The target is an anti-sigma factor antagonist from Dactylosporangium, or possibly one domain of it: MGDAMVRTTRSGDALVVEVLGPLEAATVGALRSVVLDTIDAQRPAVLTVDLRRVPFMDSIGIGTLVAINNKTRDVGGRMEVRSPSPFVHRLLQVTGLTELFGLPDLPVDAPVSGAGVILPQQ

The starting binder is a nanobody: QVQLQESGGGLVQPGGSLRLSCAASGSTSSIDFMGWYRQVPGKERELVATIFPGGVTAFADSARGRFTISRGNAKNTVYLQMNNLKPEDTAVYYCWSFIDIFALEDTWGQGTQVTVSS

Predicted complex (target, then binder):
């Protein structure tokens, strides 16, 4: 797998970072380095992290999003997240990060099964 | 099973400092991140701080700049250093962690009272 882990697109003062594939321990190192360097170089007013191609995320992946958010703040910008899968969205919600990342909370009236919440609905 | 035990709460004057501790015990191999919430009676719990693998931290705006969060050497203990405390920081502080990220299963401590008052 020699595929790029991230694709960046600049539009004016905005930067879009598209994450390509799972965001987990094995994948975050090079991605984090590239994204943080890009933020330093471009100092975007708005950074959007697009998660539409992220099927899976673990706690190290969540921490990487937080690191990107912290860096964006350090250079004077703001970060938001878009297009998380239902599983990733719920993960961000239960860890208390939806507001930080500009996402709405999902309704909590539907039960969430540990093994099958996302899989049975796919 | 994972159990979380908080300590370090108490009464402090405005401008003072407290250090909260949270120790995890039991089947702790899957604990990669831990954090702190707080709750004022009658209100919803709010995030205070979280520490992630690699030492990355997140803070609520109300805590940023005054609070720090760190891990102990064994990685099963987390500390919340609270400086320049204000009456608005008065709450029950809960340690929190995920047990199983795929099951979206978390665990909470019993809480420790922090009171900031003259």
């Amino acid at each position: 797998m020699g595929d790029a882990m991230v694709r960046t697109t600049r539009s004016g003062d905005a930067l879009v970072v598209e994450v390509l594939g799972p965001l987990e321990a094995a994948t975050v190192g090079a991605l984090r380095s590239v994204v943080l360097d890009t933020i330093d170089a471009q100092r975007p007013a708005v950074l959007t992290v697009d998660l539409r191609r992220v099927p899976f995320m673990d706690s190290i992946g969540i921490g990487t999003l937080v690191a990107i958010n912290n860096k964006t703040r350090d250079v004077g910008g703001r970060m938001e997240v878009r297009s998380p899968s239902p599983f990733v969205h719920r993960l961000l919600q239960v860890t208390g990060l939806t507001e930080l990342f500009g996402l709405p909370d999902l309704p909590v009236d539907a039960p969430v099964s540990g093994a099958g919440v996302i899989l049975p609905q796919q | 099973q994972v159990q979380l035990q908080e300590s370090g709460g108490g009464l402090v004057q405005p401008g003072g400092s407290l250090r909260l501790s949270c120790a995890a015990s039991g089947s702790t191999s899957s604990i990669d991140f831990m954090g702190w919430y707080r709750q004022v009676p009658g209100k919803e719990r709010e995030l205070v701080a979280t520490i992630f693998p690699g030492g990355v931290t997140a803070f609520a705006d109300s805590a940023r700049g005054r609070f720090t969060i760190s891990r102990g050497n064994a990685k099963n203990t987390v500390y919340l250093q609270m400086n320049n405390l204000k009456p608005e920081d008065t709450a029950v502080y809960y340690c929190w962690s995920f047990i199983d990220i795929f099951a979206l299963e978390d665990t909470w401590g019993q809480g420790t009272q922090v009171t900031v008052s003259s």

The site is a largely helical surface, where target Ile62, Gly63, Val66 and Ala67 form one nonpolar patch and target Leu91, Val94 and Thr95 form another. The nanobody initially covers the first with its CDR2 loop and the second with CDR3, while CDR1 meets target Ser59. Numbering runs sequentially along each chain and follows no antibody scheme.

All structures and binding outcomes here are computed predictions, not measurements. Each candidate is made from the template, meaning the best design so far.

F52Y is expected to leave binding about the same. Binder Phe52 lies against target Ile62, Gly63 and Val66, and tyrosine keeps these contacts while reaching target Leu97 in a shifted pose. The shared aromatic ring appears to do the work, and the template stays as it is.

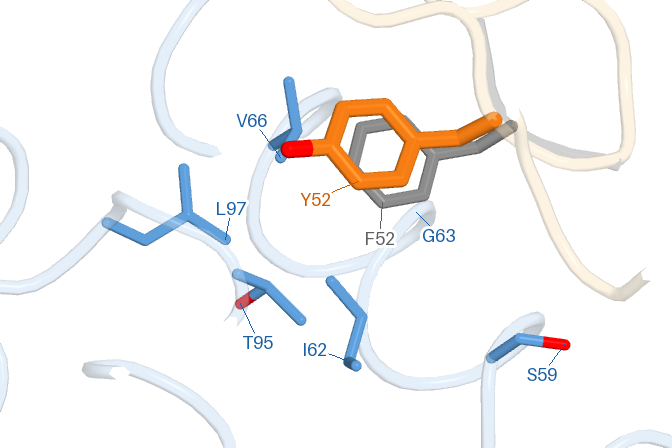
F52Y, with the old side chain gray, the new one orange, and target residues including Ile62, Val66 and Leu97 blue. These views use one predicted model apiece and draw its polar contacts as dashes; only those that persist from model to model count as bonds in the text.

F33Y/P53G is predicted to weaken binding greatly. In the template, Phe33 touches target Ser59 and Thr95, and Pro53 touches target Ser59 and Ile60. The candidate cannot be placed reliably on the target. A hydroxyl may be costly to bury, or glycine may loosen a loop that proline stiffens.

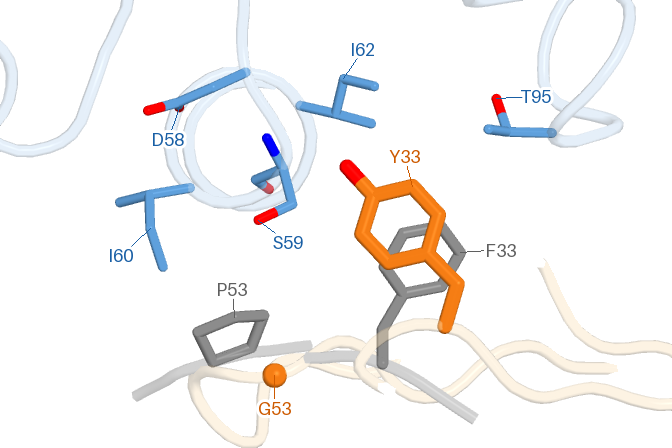
F33Y/P53G beside target Ser59, Ile60 and Thr95.

V56K is expected to hurt badly. Binder Val56 in CDR2 rests on target Val66 and Ala67, and with lysine no dependable pose emerges. Because this substitution comes alone, it suggests that a long, charged side chain is a poor match for this nonpolar surface.

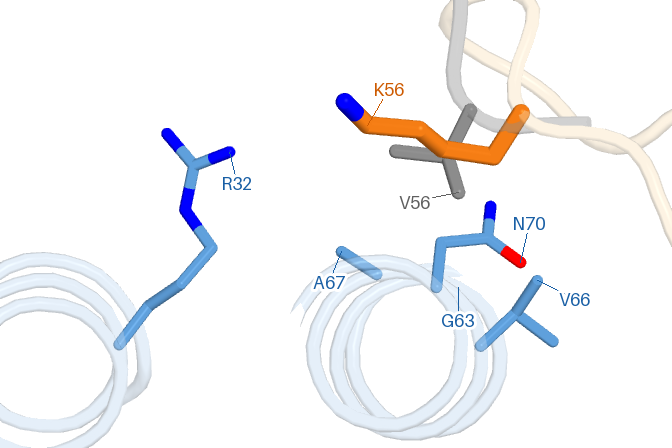
V56K near target Arg32, Val66 and Ala67.

With F102L/A103G, predicted binding is essentially unchanged. Binder residue 102 in CDR3 trades target Phe56 for target Phe87, residue 103 has no lasting contact in either form, and binder Leu104 loses target Arg90. The loop seems to tolerate some rearrangement, but neither substitution is kept.

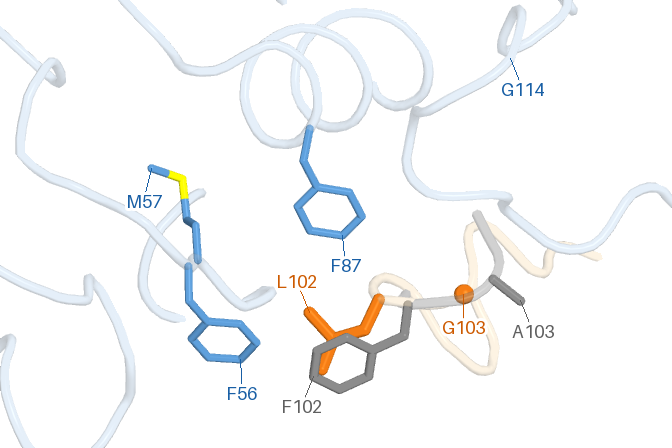
F102L/A103G with target Phe56 and Phe87.

The F33S/F52M candidate is expected to be a far weaker binder. It removes the ring that touches target Ser59 and Thr95 along with the ring over target Ile62, Gly63 and Val66, and its placement becomes uncertain. Small serine and flexible methionine probably cannot replace that broad packing surface, though their effects are not separable.

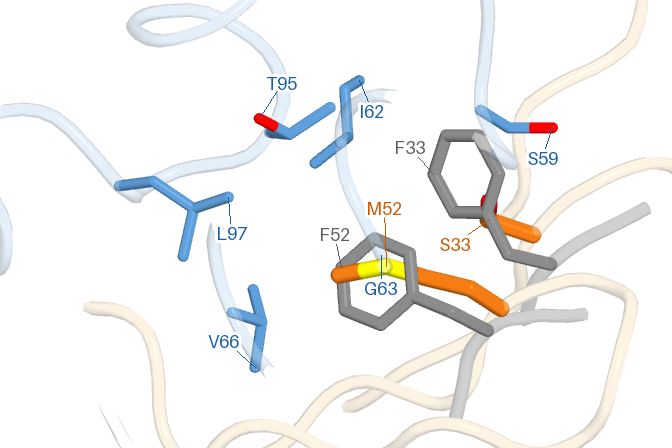
F33S/F52M among target Ser59, Ile62, Val66 and Thr95.

D32I/A58P is predicted to impair binding severely. The template's Asp32 hydrogen-bonds to target Ser59, and its Ala58 touches target Val66. The candidate has no trustworthy pose to inspect. Proline could distort the CDR2 backbone, or branched isoleucine could fit poorly in CDR1.

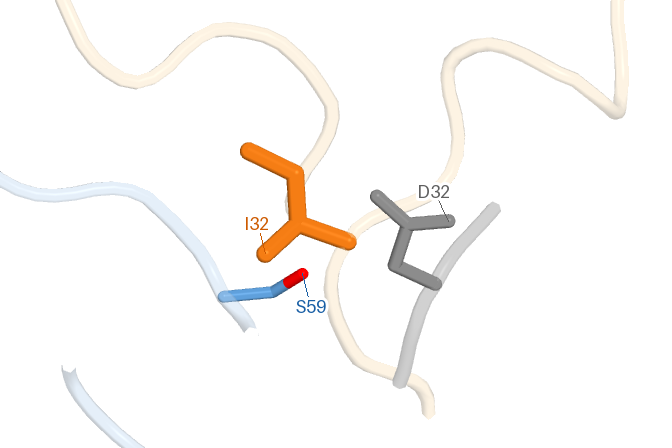
D32I next to target Ser59.

V56I/D106G is predicted to strengthen binding. Binder Ile56 retains valine's contacts with target Val66 and Ala67 and extends to target Gly63, plausibly filling the space left by glycine's missing side chain. Binder Tyr37, in the framework, also gains a hydrogen bond to the backbone of target Thr95. Binder residue 106 makes no persistent contact before or after, but could act through loop shape. Both substitutions enter the template.

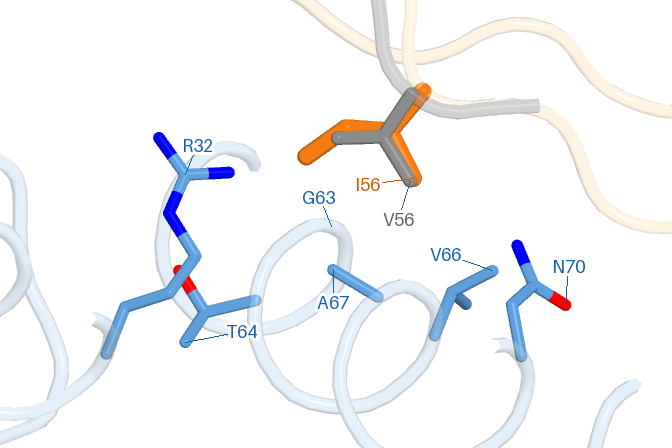
V56I with target Gly63, Val66 and Ala67.

I56N/L104V is expected to hurt. Binder Asn56 hydrogen-bonds to the backbone of target Gly63 and still touches target Ala67, but gives up target Val66. Where binder Leu104 lies on target Phe87, Arg90 and Leu91, the shorter valine meets target Val94. The pose moves, bringing binder Trp108 onto target Ile118 and breaking the bond from binder Tyr37. The new contacts apparently do not repay the lost ones.

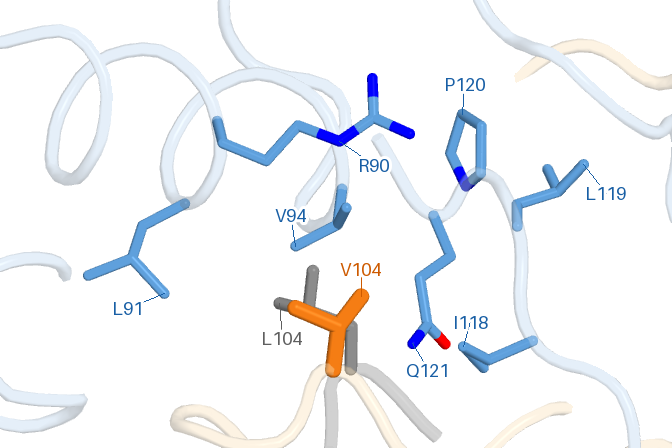
L104V near target Arg90, Leu91 and Val94.

I56F/L104I is predicted to weaken binding sharply. No reliable pose remains to show whether packing survives around target Val66 or Leu91. Phenylalanine may be too bulky for binder position 56, and isoleucine, which branches closer to the backbone, may not reproduce leucine's fit at 104.

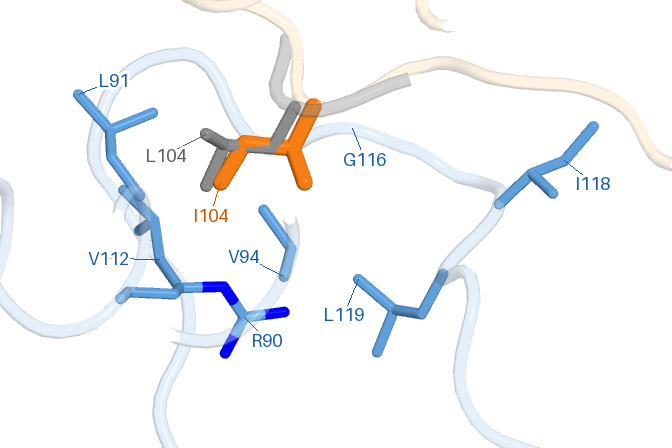
L104I near target Arg90, Leu91 and Val94.

The T50F/T57S candidate is expected to be a much weaker binder. In the template's CDR2, Thr50 only grazes target Thr95, while Thr57 makes a backbone hydrogen bond with target Asn70. Serine could in principle keep that bond, so crowding by phenylalanine is a reasonable suspicion, but the complex is too uncertain to confirm it.

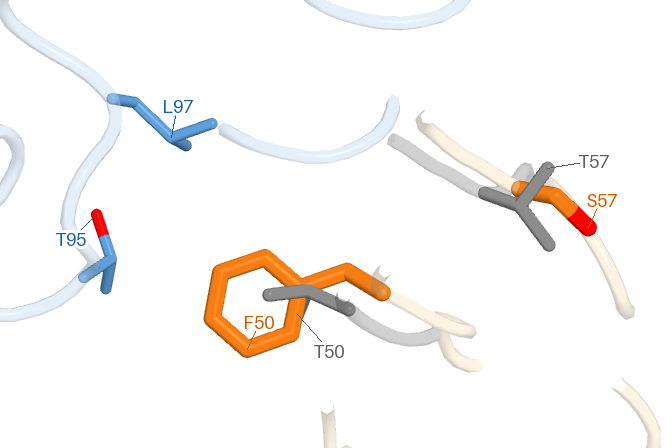
T50F/T57S with target Thr95 and Leu97.

D32L is predicted to improve binding. Leucine gives up aspartate's hydrogen bond to target Ser59 and only brushes that residue. Elsewhere, binder Phe33 gains target Ile62, and binder Ile101 gains target Phe56 and Phe87. The benefit may therefore be indirect, with other hydrophobic side chains settling more closely. Leu32 joins the template.

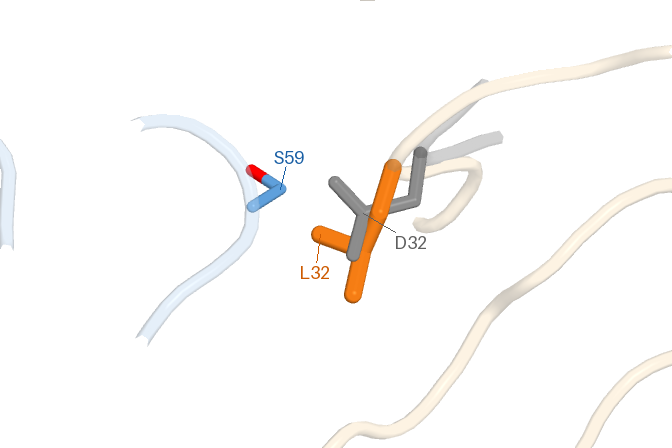
D32L next to target Ser59.

G55D/F102R is expected to help. Binder residue 55 has no stable target contact as glycine or aspartate, and binder Arg102 lies against target Phe56 just as phenylalanine does. Arginine's long chain and flat charged end can suit an aromatic neighbor, but the contacts do not explain the gain. The pair is carried forward.

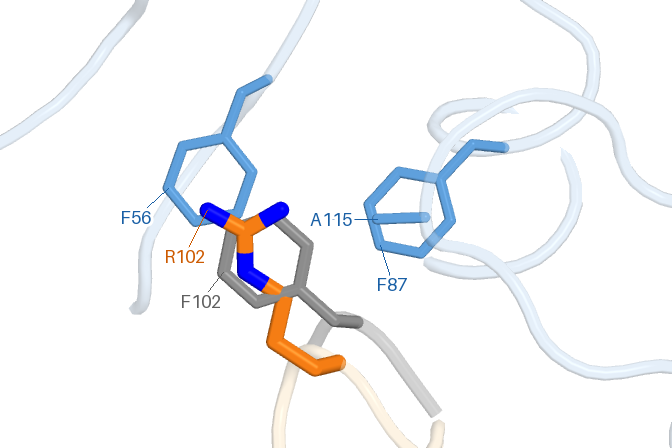
F102R with target Phe56, Phe87 and Ala115.

L32D/R102Y is predicted to impair binding greatly. Binder Asp32 recovers its hydrogen bond to target Ser59, and binder Tyr102 stays on target Phe56, but binder Ile101 loses its contact with that ring. This partly reverses the changes seen with D32L, which makes aspartate a suspect without clearing tyrosine.

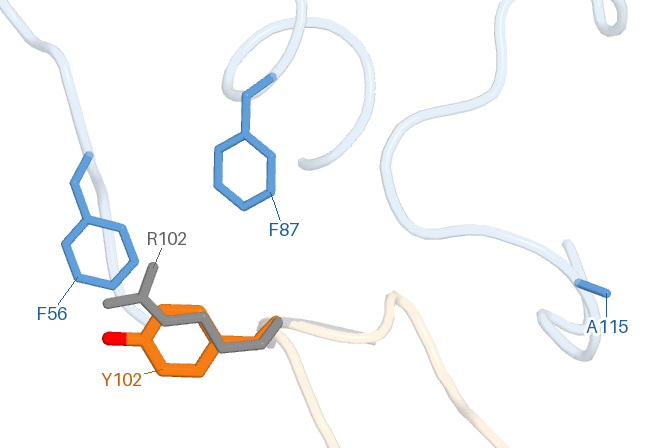
R102Y with target Phe56, Phe87 and Ala115.

The A58W/R102W candidate is expected to be a weaker binder. Binder Trp58 presses on target Val66 and Leu100, which alanine hardly reaches, while binder Trp102 spans target Phe56 and Phe87, and binder Leu47 gains target Gly96. However, binder Tyr37 loses its hydrogen bonds to the backbone of target Thr95 and Gly96, and binder Trp96 leaves target Val94. The added bulk seems to disturb the existing fit.

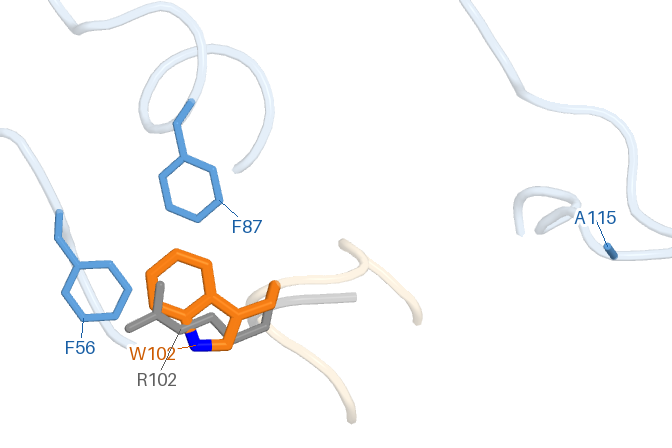
R102W with target Phe56, Phe87 and Ala115.

L32H/I56V is expected to hurt a great deal. Histidine, like leucine, makes only glancing contact with target Ser59, while valine keeps target Val66 and Ala67 but falls short of target Gly63. Either that lost packing or the greater polarity at binder position 32 could contribute.

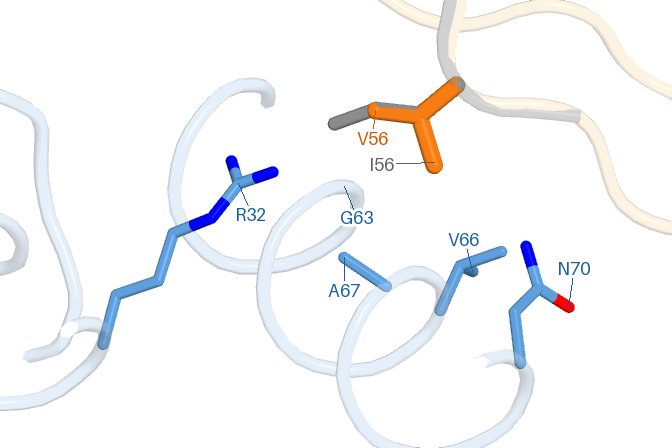
I56V with target Gly63, Val66 and Ala67.

F52L/I101P is predicted to weaken binding markedly. Binder Leu52 still meets target Ile62, Gly63 and Val66. Binder Pro101, however, abandons isoleucine's contacts with target Phe56, Asp58 and Leu91 and merely skims target Phe87. This points toward CDR3 as the problem, although losing the ring at binder position 52 may also matter.

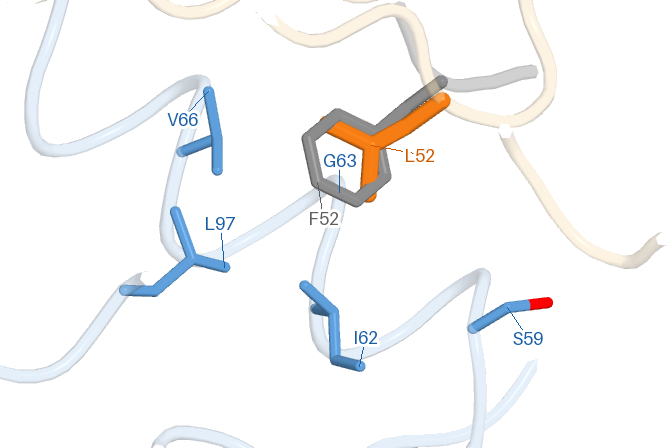
F52L with target Ile62, Gly63 and Val66.

The F33Y/R102L candidate is expected to be a far weaker binder. Binder Tyr33 keeps target Ser59, Ile62 and Thr95, binder Leu102 keeps target Phe56, and binder Trp108 gains target Ile118, so the contacts leave the drop unexplained. Both candidates containing F33Y fare poorly, which suggests an unwelcome hydroxyl, but neither tests it alone.

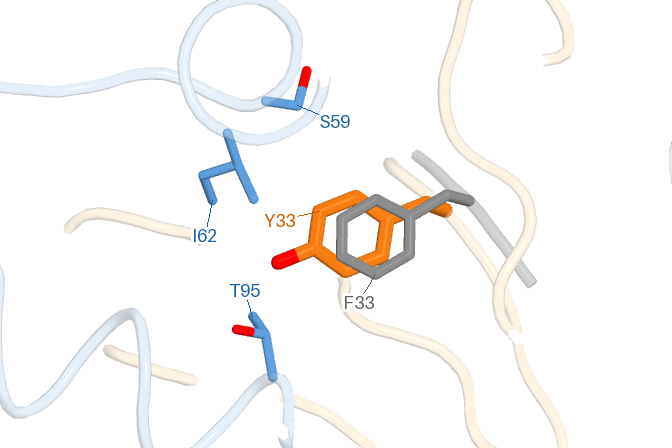
F33Y with target Ser59, Ile62 and Thr95.

The best design overall carries D32L/G55D/V56I/F102R/D106G. Its interface is modelled with confidence, and it is expected to be a much stronger binder than the starting nanobody.

Its sequence is: QVQLQESGGGLVQPGGSLRLSCAASGSTSSILFMGWYRQVPGKERELVATIFPGDITAFADSARGRFTISRGNAKNTVYLQMNNLKPEDTAVYYCWSFIDIRALEGTWGQGTQVTVSS

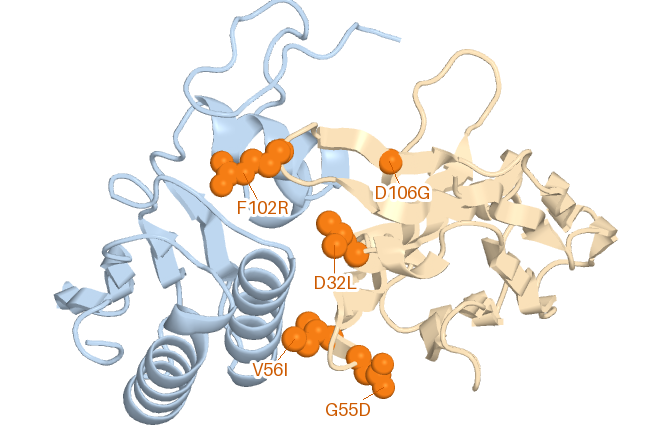
The whole final complex, with the target pale blue, the binder pale orange, and side chains that differ from the start as orange spheres.

The predictions favor a binder that covers both nonpolar patches with closely fitting hydrophobic side chains. Binder Phe33 bridges target Ile62 and Thr95, while an aromatic ring at binder position 52 and isoleucine at 56 cover the helix around target Gly63 and Val66. In CDR3, binder Trp96, Phe98, Ile101 and Leu104 cover the surface around target Leu91 and Val94. Hydrogen bonds join binder Tyr37 to the backbone of target Thr95 and Gly96, and the backbone of binder Thr57 to target Asn70. Leucine is favored over aspartate at binder position 32, even at the cost of a hydrogen bond. Binder Arg102 and Asp55 are supported as a pair, as are Ile56 and Gly106.

The clearest thing to avoid is lysine at binder position 56. With less certainty, because these substitutions come in pairs, the predictions also disfavor replacing binder Phe33 or Leu104, placing asparagine or phenylalanine at 56, adding large rings at 50 or 58, and putting proline at 58 or 101.